Mutating a nanobody against the flagellar protein FlgN

The target was the flagellar protein FlgN from Cytophagales.

Target sequence: MQPRPLPALQQLQQLHDQLLGLSAYLAADQQVMLRLCREAPAELTRLAGLGLTEGWRRQVRASQELLELACREAAQPQPQWQLVLSALKGALYPWAHLPPPRREPFNPVGPHF

Starting nanobody, numbered sequentially along its chain: QVQLVESGGGPVEAGGSLRLSCAASGRYIEHFNMAWFRQAPGKEREFLSVLRWSDGSASIADSVKGRFTMSRDPAKITVYLQMNGLKPEDTAVYYCAAGIGFPGIDPSNPSNYNDWGQGTQVTVSS

Computed backbone of the complex, before any changes:
């Protein structure tokens, strides 16, 4: 029996892929960002419920905060769409480039900014 | 959104020093890179330094390395640019900027910063 990938992690990776190449200035891309704001919270909540390592939980919380920022900004009468896009990228990037943590905490420190 | 207020600019003699301050406020500051840029008349904005708010780590552009340093005071929610050995060519408007940080972002690209201060003038006389 093969281990199944975490469905919430797969979904977040797919949502992150939809951010690639988006422009903050195109209305169609703004609609993609709005859809991501609607879809990503449930997947992050599922990851939070898995109770993995402390580093995993810290990263889920950090992503949830950035998603909250993106969604609140997108709901403004005149959103700063570049801020929405940047916050969505920050919220979703860790899940696109990291395997699930096993025994080592996630370390967000580095020179990459 | 982060609100940014710069201070500390002014006239200074060549060889002198200034410390610029940028007071920040905002709920999500832990996710932000803070940066200093400058713009001389007729030139593009030039990246000087970036600091990741969450741990205070900083990077300085090669053109000013050894003369400028960037730091923060977490209690005052403030970043600083310490400028030593000032030259007339350092004369510019200096801007503080804030933007969401994540691995792979280019800190020298002004488009990656969503909030900007109004700028503070530094004038270095001969």
């Amino acid at each position: 029996m093969q281990p199944r990938p975490l469905p919430a992690l797969q979904q977040l990776q797919q949502l992150h892929d939809q951010l690639l190449g988006l422009s903050a200035y195109l209305a169609a891309d703004q609609q993609v960002m709005l859809r991501l704001c609607r879809e990503a919270p449930a997947e992050l909540t599922r990851l939070a419920g898995l109770g993995l390592t402390e580093g995993w939980r810290r990263q889920v919380r950090a992503s949830q905060e950035l998603l909250e920022l993106a969604c609140r900004e997108a709901a403004q009468p005149q959103p700063q769409w570049q801020l929405v896009l940047s916050a969505l990228k920050g919220a979703l990037y860790p899940w696109a480039h990291l395997p699930p943590p096993r025994r080592e905490p996630f370390n967000p420190v580095g020179p990459h900014f | 959104q982060v609100q940014l207020v710069e201070s500390g600019g002014g006239p200074v003699e060549a060889g002198g020093s200034l410390r610029l301050s940028c007071a920040a406020s905002g709920r999500y500051i832990e996710h932000f890179n803070m940066a200093w840029f400058r713009q001389a008349p007729g030139k593009e904005r030039e990246f000087l330094s970036v600091l990741r708010w969450s741990d205070g780590s900083a990077s300085i552009a090669d053109s000013v390395k050894g003369r400028f340093t960037m730091s923060r005071d977490p209690a005052k929610i403030t970043v600083y640019l310490q400028m030593n050995g000032l030259k007339p060519e350092d004369t510019a408007v200096y801007y503080c900027a804030a933007g969401i940080g994540f691995p792979g972002i280019d800190p020298s690209n002004p488009s990656n910063y969503n909030d900007w201060g109004q700028g503070t003038q530094v004038t270095v006389s001969s």

All structures and binding outcomes here were estimated by computation, and none was measured.

In the first mutant, V50N and S59G in CDR2 with F102L in CDR3 likely disfavored complex formation strongly. Binder V50 had rested against target F113, and binder F102 against helical target residues K89 and G90. No reliable pose emerged, perhaps because both sites lost nonpolar surface. The starting design remained the reference.

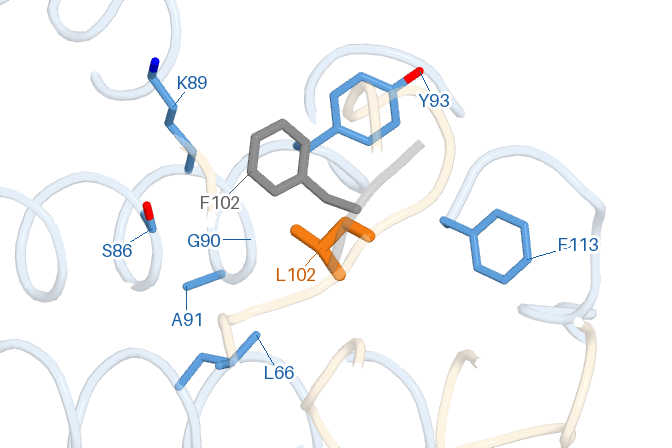
F102L laid onto the earlier pose, with the old side chain gray, the new one orange, and target residues including K89 and G90 blue. Here and below, any dashes link polar atoms that lie close in one sampled model; only those that persist from model to model count as bonds in the text.

After H31Y in CDR1 and G104S in CDR3, predicted binding deteriorated sharply. Binder H31 had nestled among target A62, E65 and L66, hydrogen-bonding to the glutamate, while binder G104 had no stable contact. Tyrosine may have been too bulky, but the mutant could not be placed with confidence, leaving the cause open.

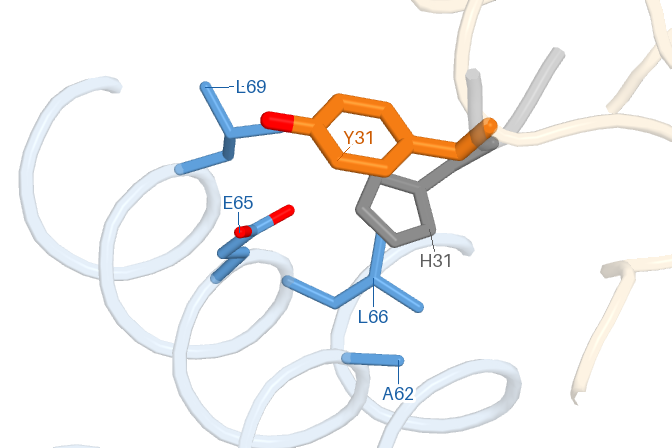
H31Y with target A62, E65, L66 and L69.

D55M in CDR2 with P103Q, I105N and N114V in CDR3 made modelled binding much weaker. Binder P103 had touched target Y93 and H112, binder I105 target F113, and binder N114 target L83. Placing polar amides against those rings may have contributed, though there was no dependable pose to inspect.

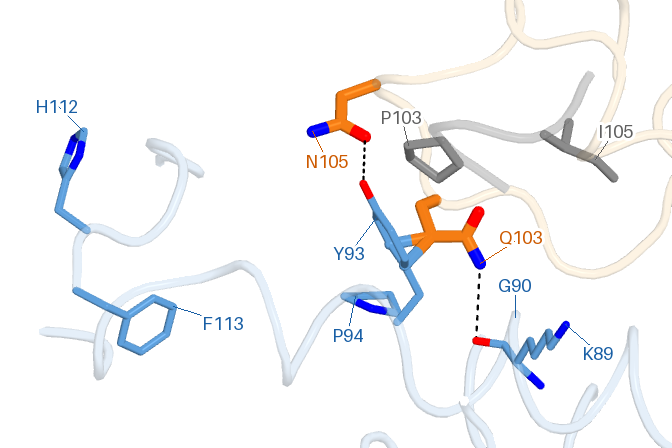
P103Q and I105N with target Y93, H112 and F113.

The pair S59N and N114F was predicted to be favorable and became the reference. Binder N59 gained contact with target F113. Binder F114 kept target L83 as a partner, plausibly suiting the leucine better than asparagine had, and added a backbone hydrogen bond with target Q80. The pose shifted and binder F102 reached target Y93. Neither mutation could be credited alone.

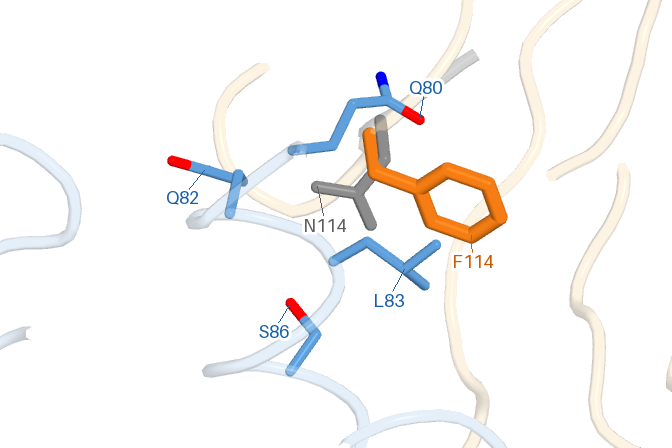
N114F with target Q80, Q82, L83 and S86.

Adding G101R, P103T and S111R to CDR3 was expected to weaken binding greatly. Binder R101 reached target F113, but the backbone hydrogen bonds from binder P103 to target Y93 and from binder S111 to target Q82 disappeared. As the nanobody moved, CDR1 also lost hydrogen bonds to target E65 and E68. These losses apparently outweighed the new packing.

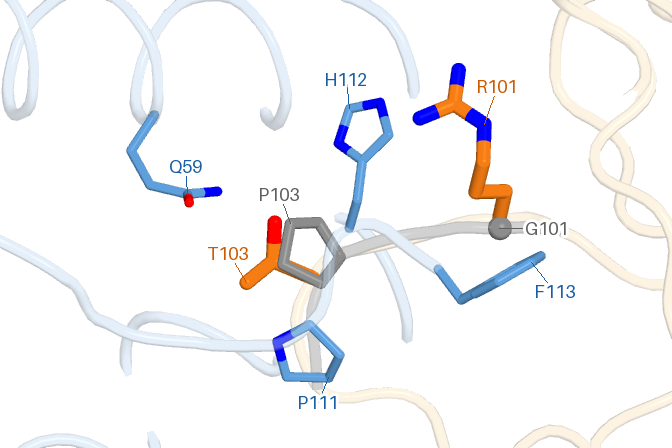
P103T and G101R near target Q59, P111 and F113, with the old binder laid onto the new pose.

Together, the reversion N59S and the CDR3 mutations F102W and S108R likely disfavored complex formation. Binder W102 retained target K89, G90 and Y93 and formed a hydrogen bond between its backbone and that of target F113. In the shifted pose, binder S59 met target F106 and binder R108 met target V109. These contacts did not explain the decline.

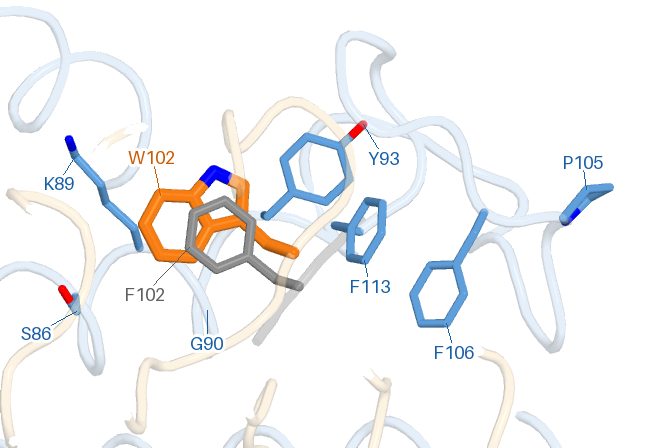
F102W with target K89, G90, Y93 and F113.

With F102W and D115V in CDR3, computed binding deteriorated. The tryptophan lay against target S86 and K89, giving up target G90 and Y93, and binder Y28 lost its hydrogen bond to target E68. Binder position 115 had no lasting contact before or after, so the cost may have come from the altered pose.

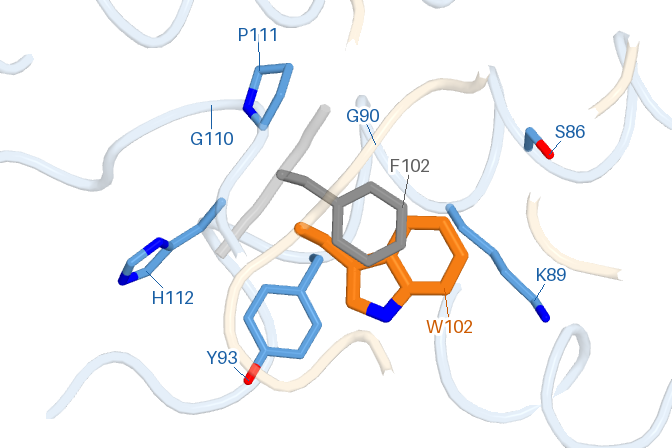
F102W with target S86, K89, G90 and Y93.

F102I, G104F and F114M, all in CDR3, made predicted binding far weaker. They removed the aromatic rings facing target K89, G90, Y93 and L83 and put a bulky residue in place of a glycine. No credible complex resulted, which could reflect lost packing, a distorted loop or both.

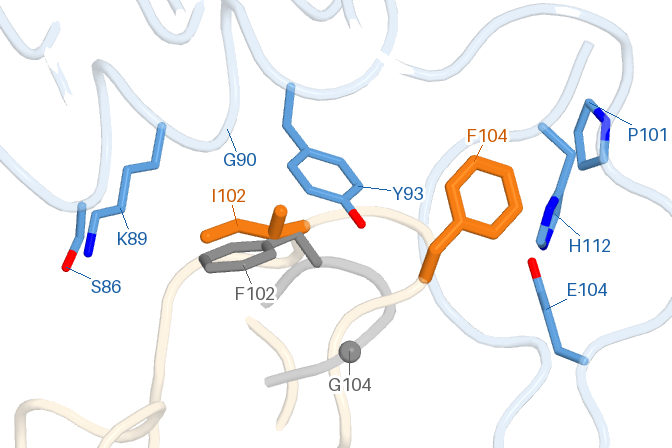
F102I and G104F with target K89, G90, Y93 and H112.

The CDR3 combination G101Y, F102W, Y113T and D115V was computed to be favorable and became the reference. Binder W102 held target K89, G90 and Y93, while binder Y101, T113 and V115 only grazed target L66, Q82 and Q80, respectively. The backbone hydrogen bond with target Q80 passed from binder F114 to framework residue V2. Since F102W and D115V alone had fared worse, G101Y, Y113T or both made the difference, although their faint contacts did not show how.

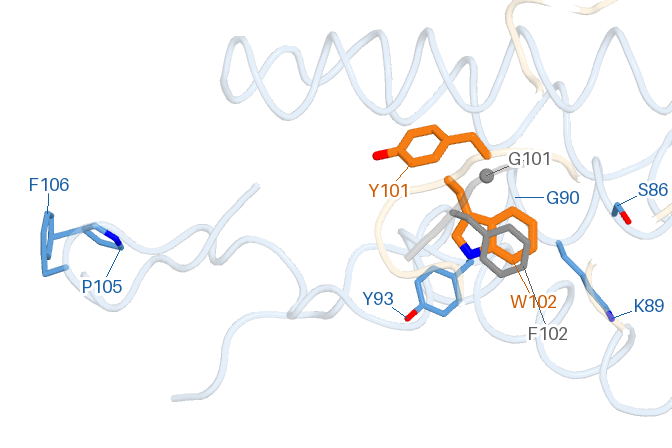
F102W and G101Y with target K89, G90, Y93 and F106.

Adding N33Y in CDR1 with I100V and S108R in CDR3 was expected to tighten binding, and this mutant became the reference. Binder N33 had by now lost steady contact, whereas Y33 reached target F113, a plausible pairing of aromatic rings. Binder V100 kept target L66, S86 and A87 but released target L83, which binder F32 picked up. Binder R108 newly lay along target P108 and V109. A broader grip on the target's terminal loop may explain the joint gain.

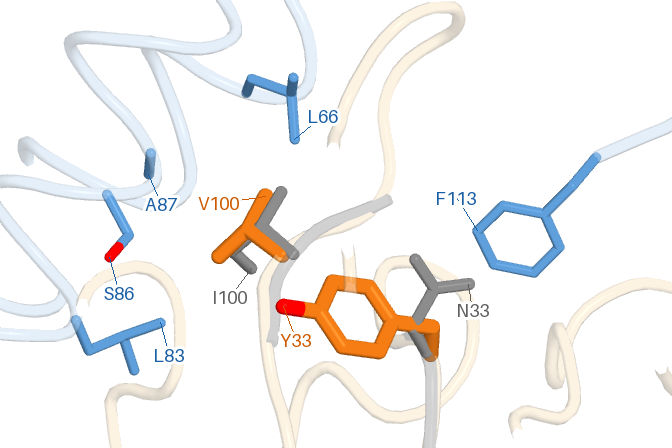
I100V and N33Y near target L66, L83, S86, A87 and F113, with the old binder laid onto the new pose.

V50S in CDR2 with D106V in CDR3 likely hindered complex formation severely. Binder S50 lost target F113, as did binder Y33 and R52 when the pose changed, and binder V106 merely brushed target V109. A small polar serine probably could not support the cluster around that phenylalanine, consistent with the earlier mutant containing V50N.

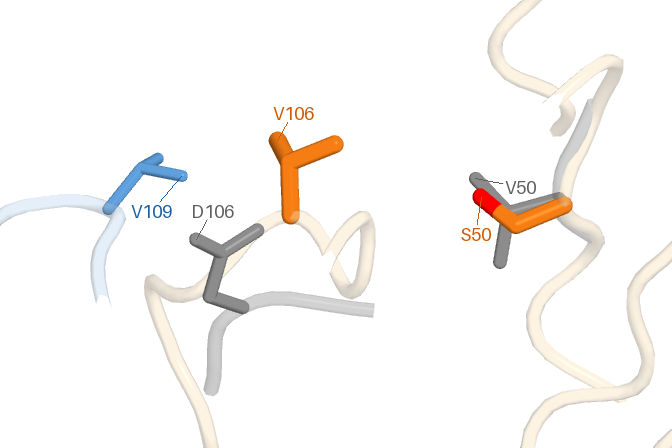
D106V and V50S with target V109, the old binder laid onto the new pose.

Following G99V and G104F in CDR3, modelled binding deteriorated markedly. Neither glycine had made steady contact, and their replacements offered only a glancing touch between binder F104 and target Y93. Yet the pose moved, and binder Y33 and R52 lost target F113. The glycines may have allowed a loop shape that larger residues could not adopt.

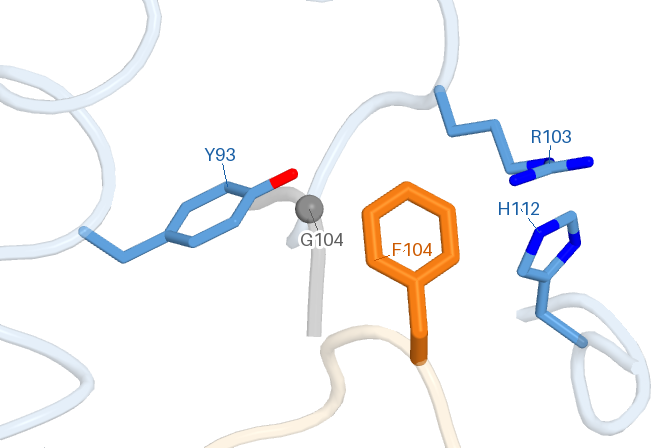
G104F near target Y93, R103 and H112, with the old binder laid onto the new pose.

Y33F in CDR1 and P107F in CDR3 made predicted binding weaker. Both original residues had pressed against target F113. Afterwards binder F33 had no regular partner and binder F107 lay against target N107. An aromatic ring at binder position 33 was thus not enough to keep the contact, though the missing hydroxyl and the missing proline could not be weighed separately.

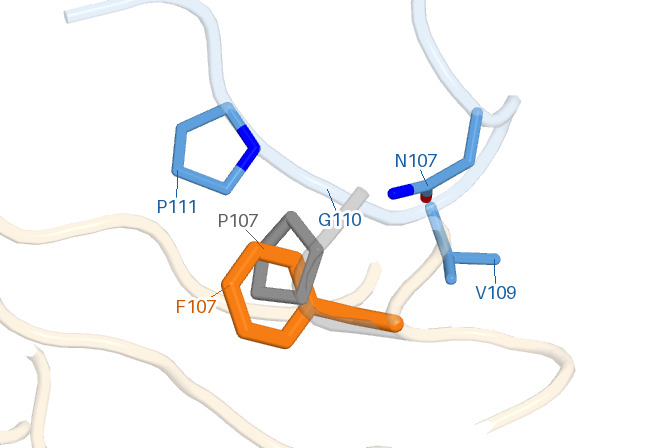
P107F near target N107, V109 and P111, with the old binder laid onto the new pose.

Y28M in CDR1 with G104P, P107G and T113D in CDR3 was predicted to be strongly unfavorable. Binder M28 preserved the contacts with target L69 and L83. However, binder positions 101 and 107 lost target F113, and binder W102 left target K89 and G90. Exchanging flexible glycine and rigid proline at two sites probably reshaped CDR3.

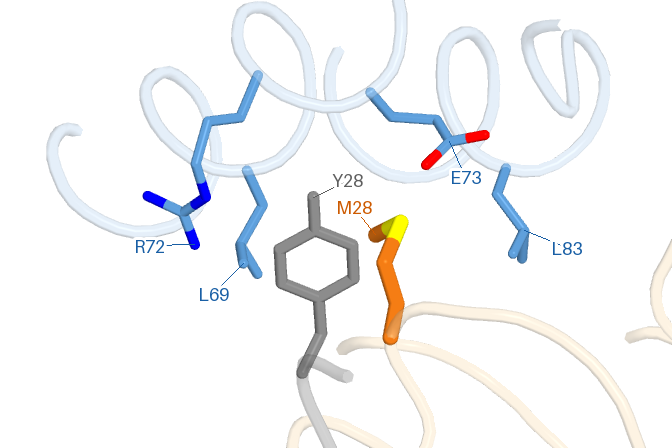
Y28M with target L69, R72, E73 and L83.

Introducing N59K in CDR2 with Y101E, R108Q and T113Q in CDR3 was expected to weaken binding. In the reference, binder Y101 had come to rest on target F113, whereas E101 formed a salt bridge with target R103. Binder K59 kept the asparagine's contact with target V109, but binder Q108 let go of target P108 and V109. The new charge pair apparently did not repay the lost packing.

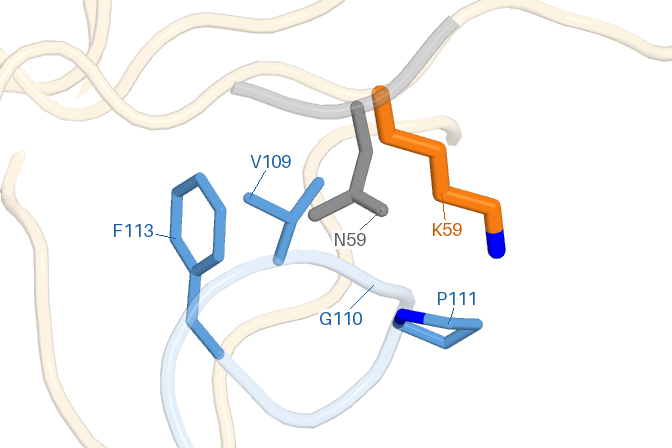
N59K with target V109, G110, P111 and F113.

Y28F, N59D, V100I and D106N, spread over all three CDRs, likely disfavored complex formation. Binder I100 touched the same target residues as the valine had. Binder F28 traded target L83 for target E68, binder F32 also lost that leucine, and binder D59 left target V109. Poorer cover of these nonpolar residues may have outweighed a new salt bridge between binder R27 and target E68.

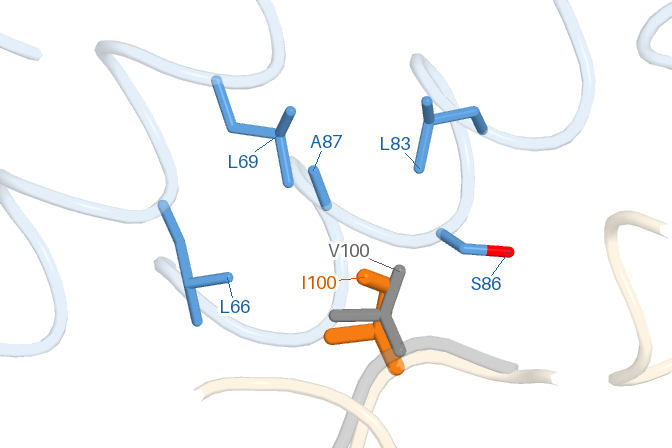
V100I with target L66, S86 and A87.

After R52Q in CDR2 and R108W in CDR3, computed binding deteriorated greatly. Binder W108 spread across target G110 through F113, while binder Q52 and Y33 moved to target F106, and binder Y101 and P107 lost target F113. The large indole may have drawn the terminal phenylalanine away from its former partners.

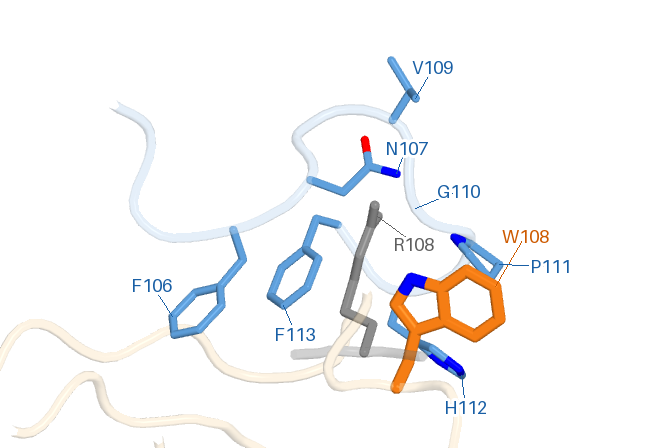
R108W with target G110, P111, H112 and F113.

F32S and Y33A in CDR1 made predicted binding much weaker. Binder F32 had covered target L83, and binder Y33 target F113. No trustworthy pose remained, plausibly because removing both rings loosened the hold on a helix and the terminal loop at once.

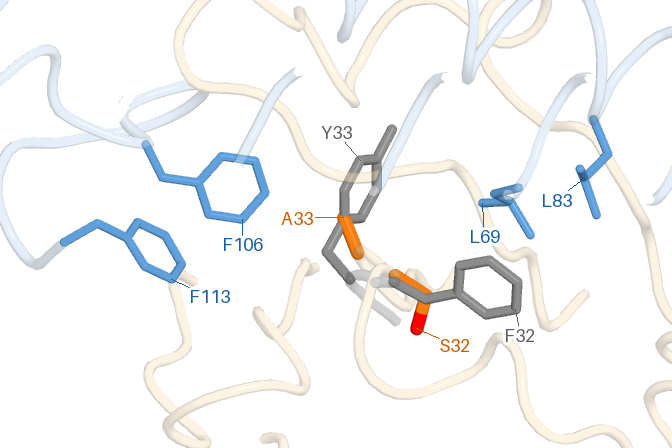
F32S and Y33A with target L69, L83, F106 and F113.

The best design was the tenth mutant, which carried N33Y, S59N, I100V, G101Y, F102W, S108R, Y113T, N114F and D115V. Its predicted binding was far better than that of the starting nanobody, and its interface was modelled with confidence.

Final sequence: QVQLVESGGGPVEAGGSLRLSCAASGRYIEHFYMAWFRQAPGKEREFLSVLRWSDGSANIADSVKGRFTMSRDPAKITVYLQMNGLKPEDTAVYYCAAGVYWPGIDPRNPSNTFVWGQGTQVTVSS

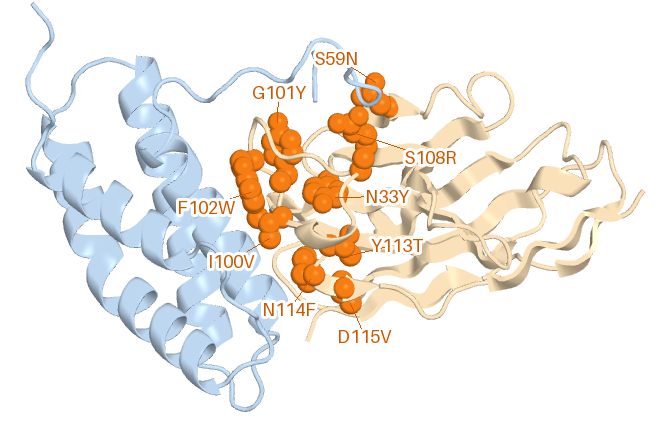
The whole final complex, with the target pale blue, the binder pale orange, and side chains that differ from the start as orange spheres.

Overall, the predictions favored a binder that covered both the target's helices and its terminal loop, mainly through packing. On the helices, they favored aromatic binder residues Y28, F32 and F114 around target L83, binder H31 against target L66 and L69, a branched aliphatic residue such as binder V100 by target L66, S86 and A87, and a large ring at binder position 102 over target K89 and G90. On the loop, they favored surrounding target F113 with the rings of binder Y33, Y101 and P107, the nonpolar V50 and the long side chain of R52, while binder F47, N59 and R108 held target V109.

The predictions went against polar replacements for binder V50, small residues at binder positions 32 and 33, aliphatic residues at position 102, and every tested replacement of binder G104 or P107. New salt bridges or extra bulk did not make up for displaced packing on target L83 or F113. Because every mutant combined several mutations, these preferences at single positions remained inferences.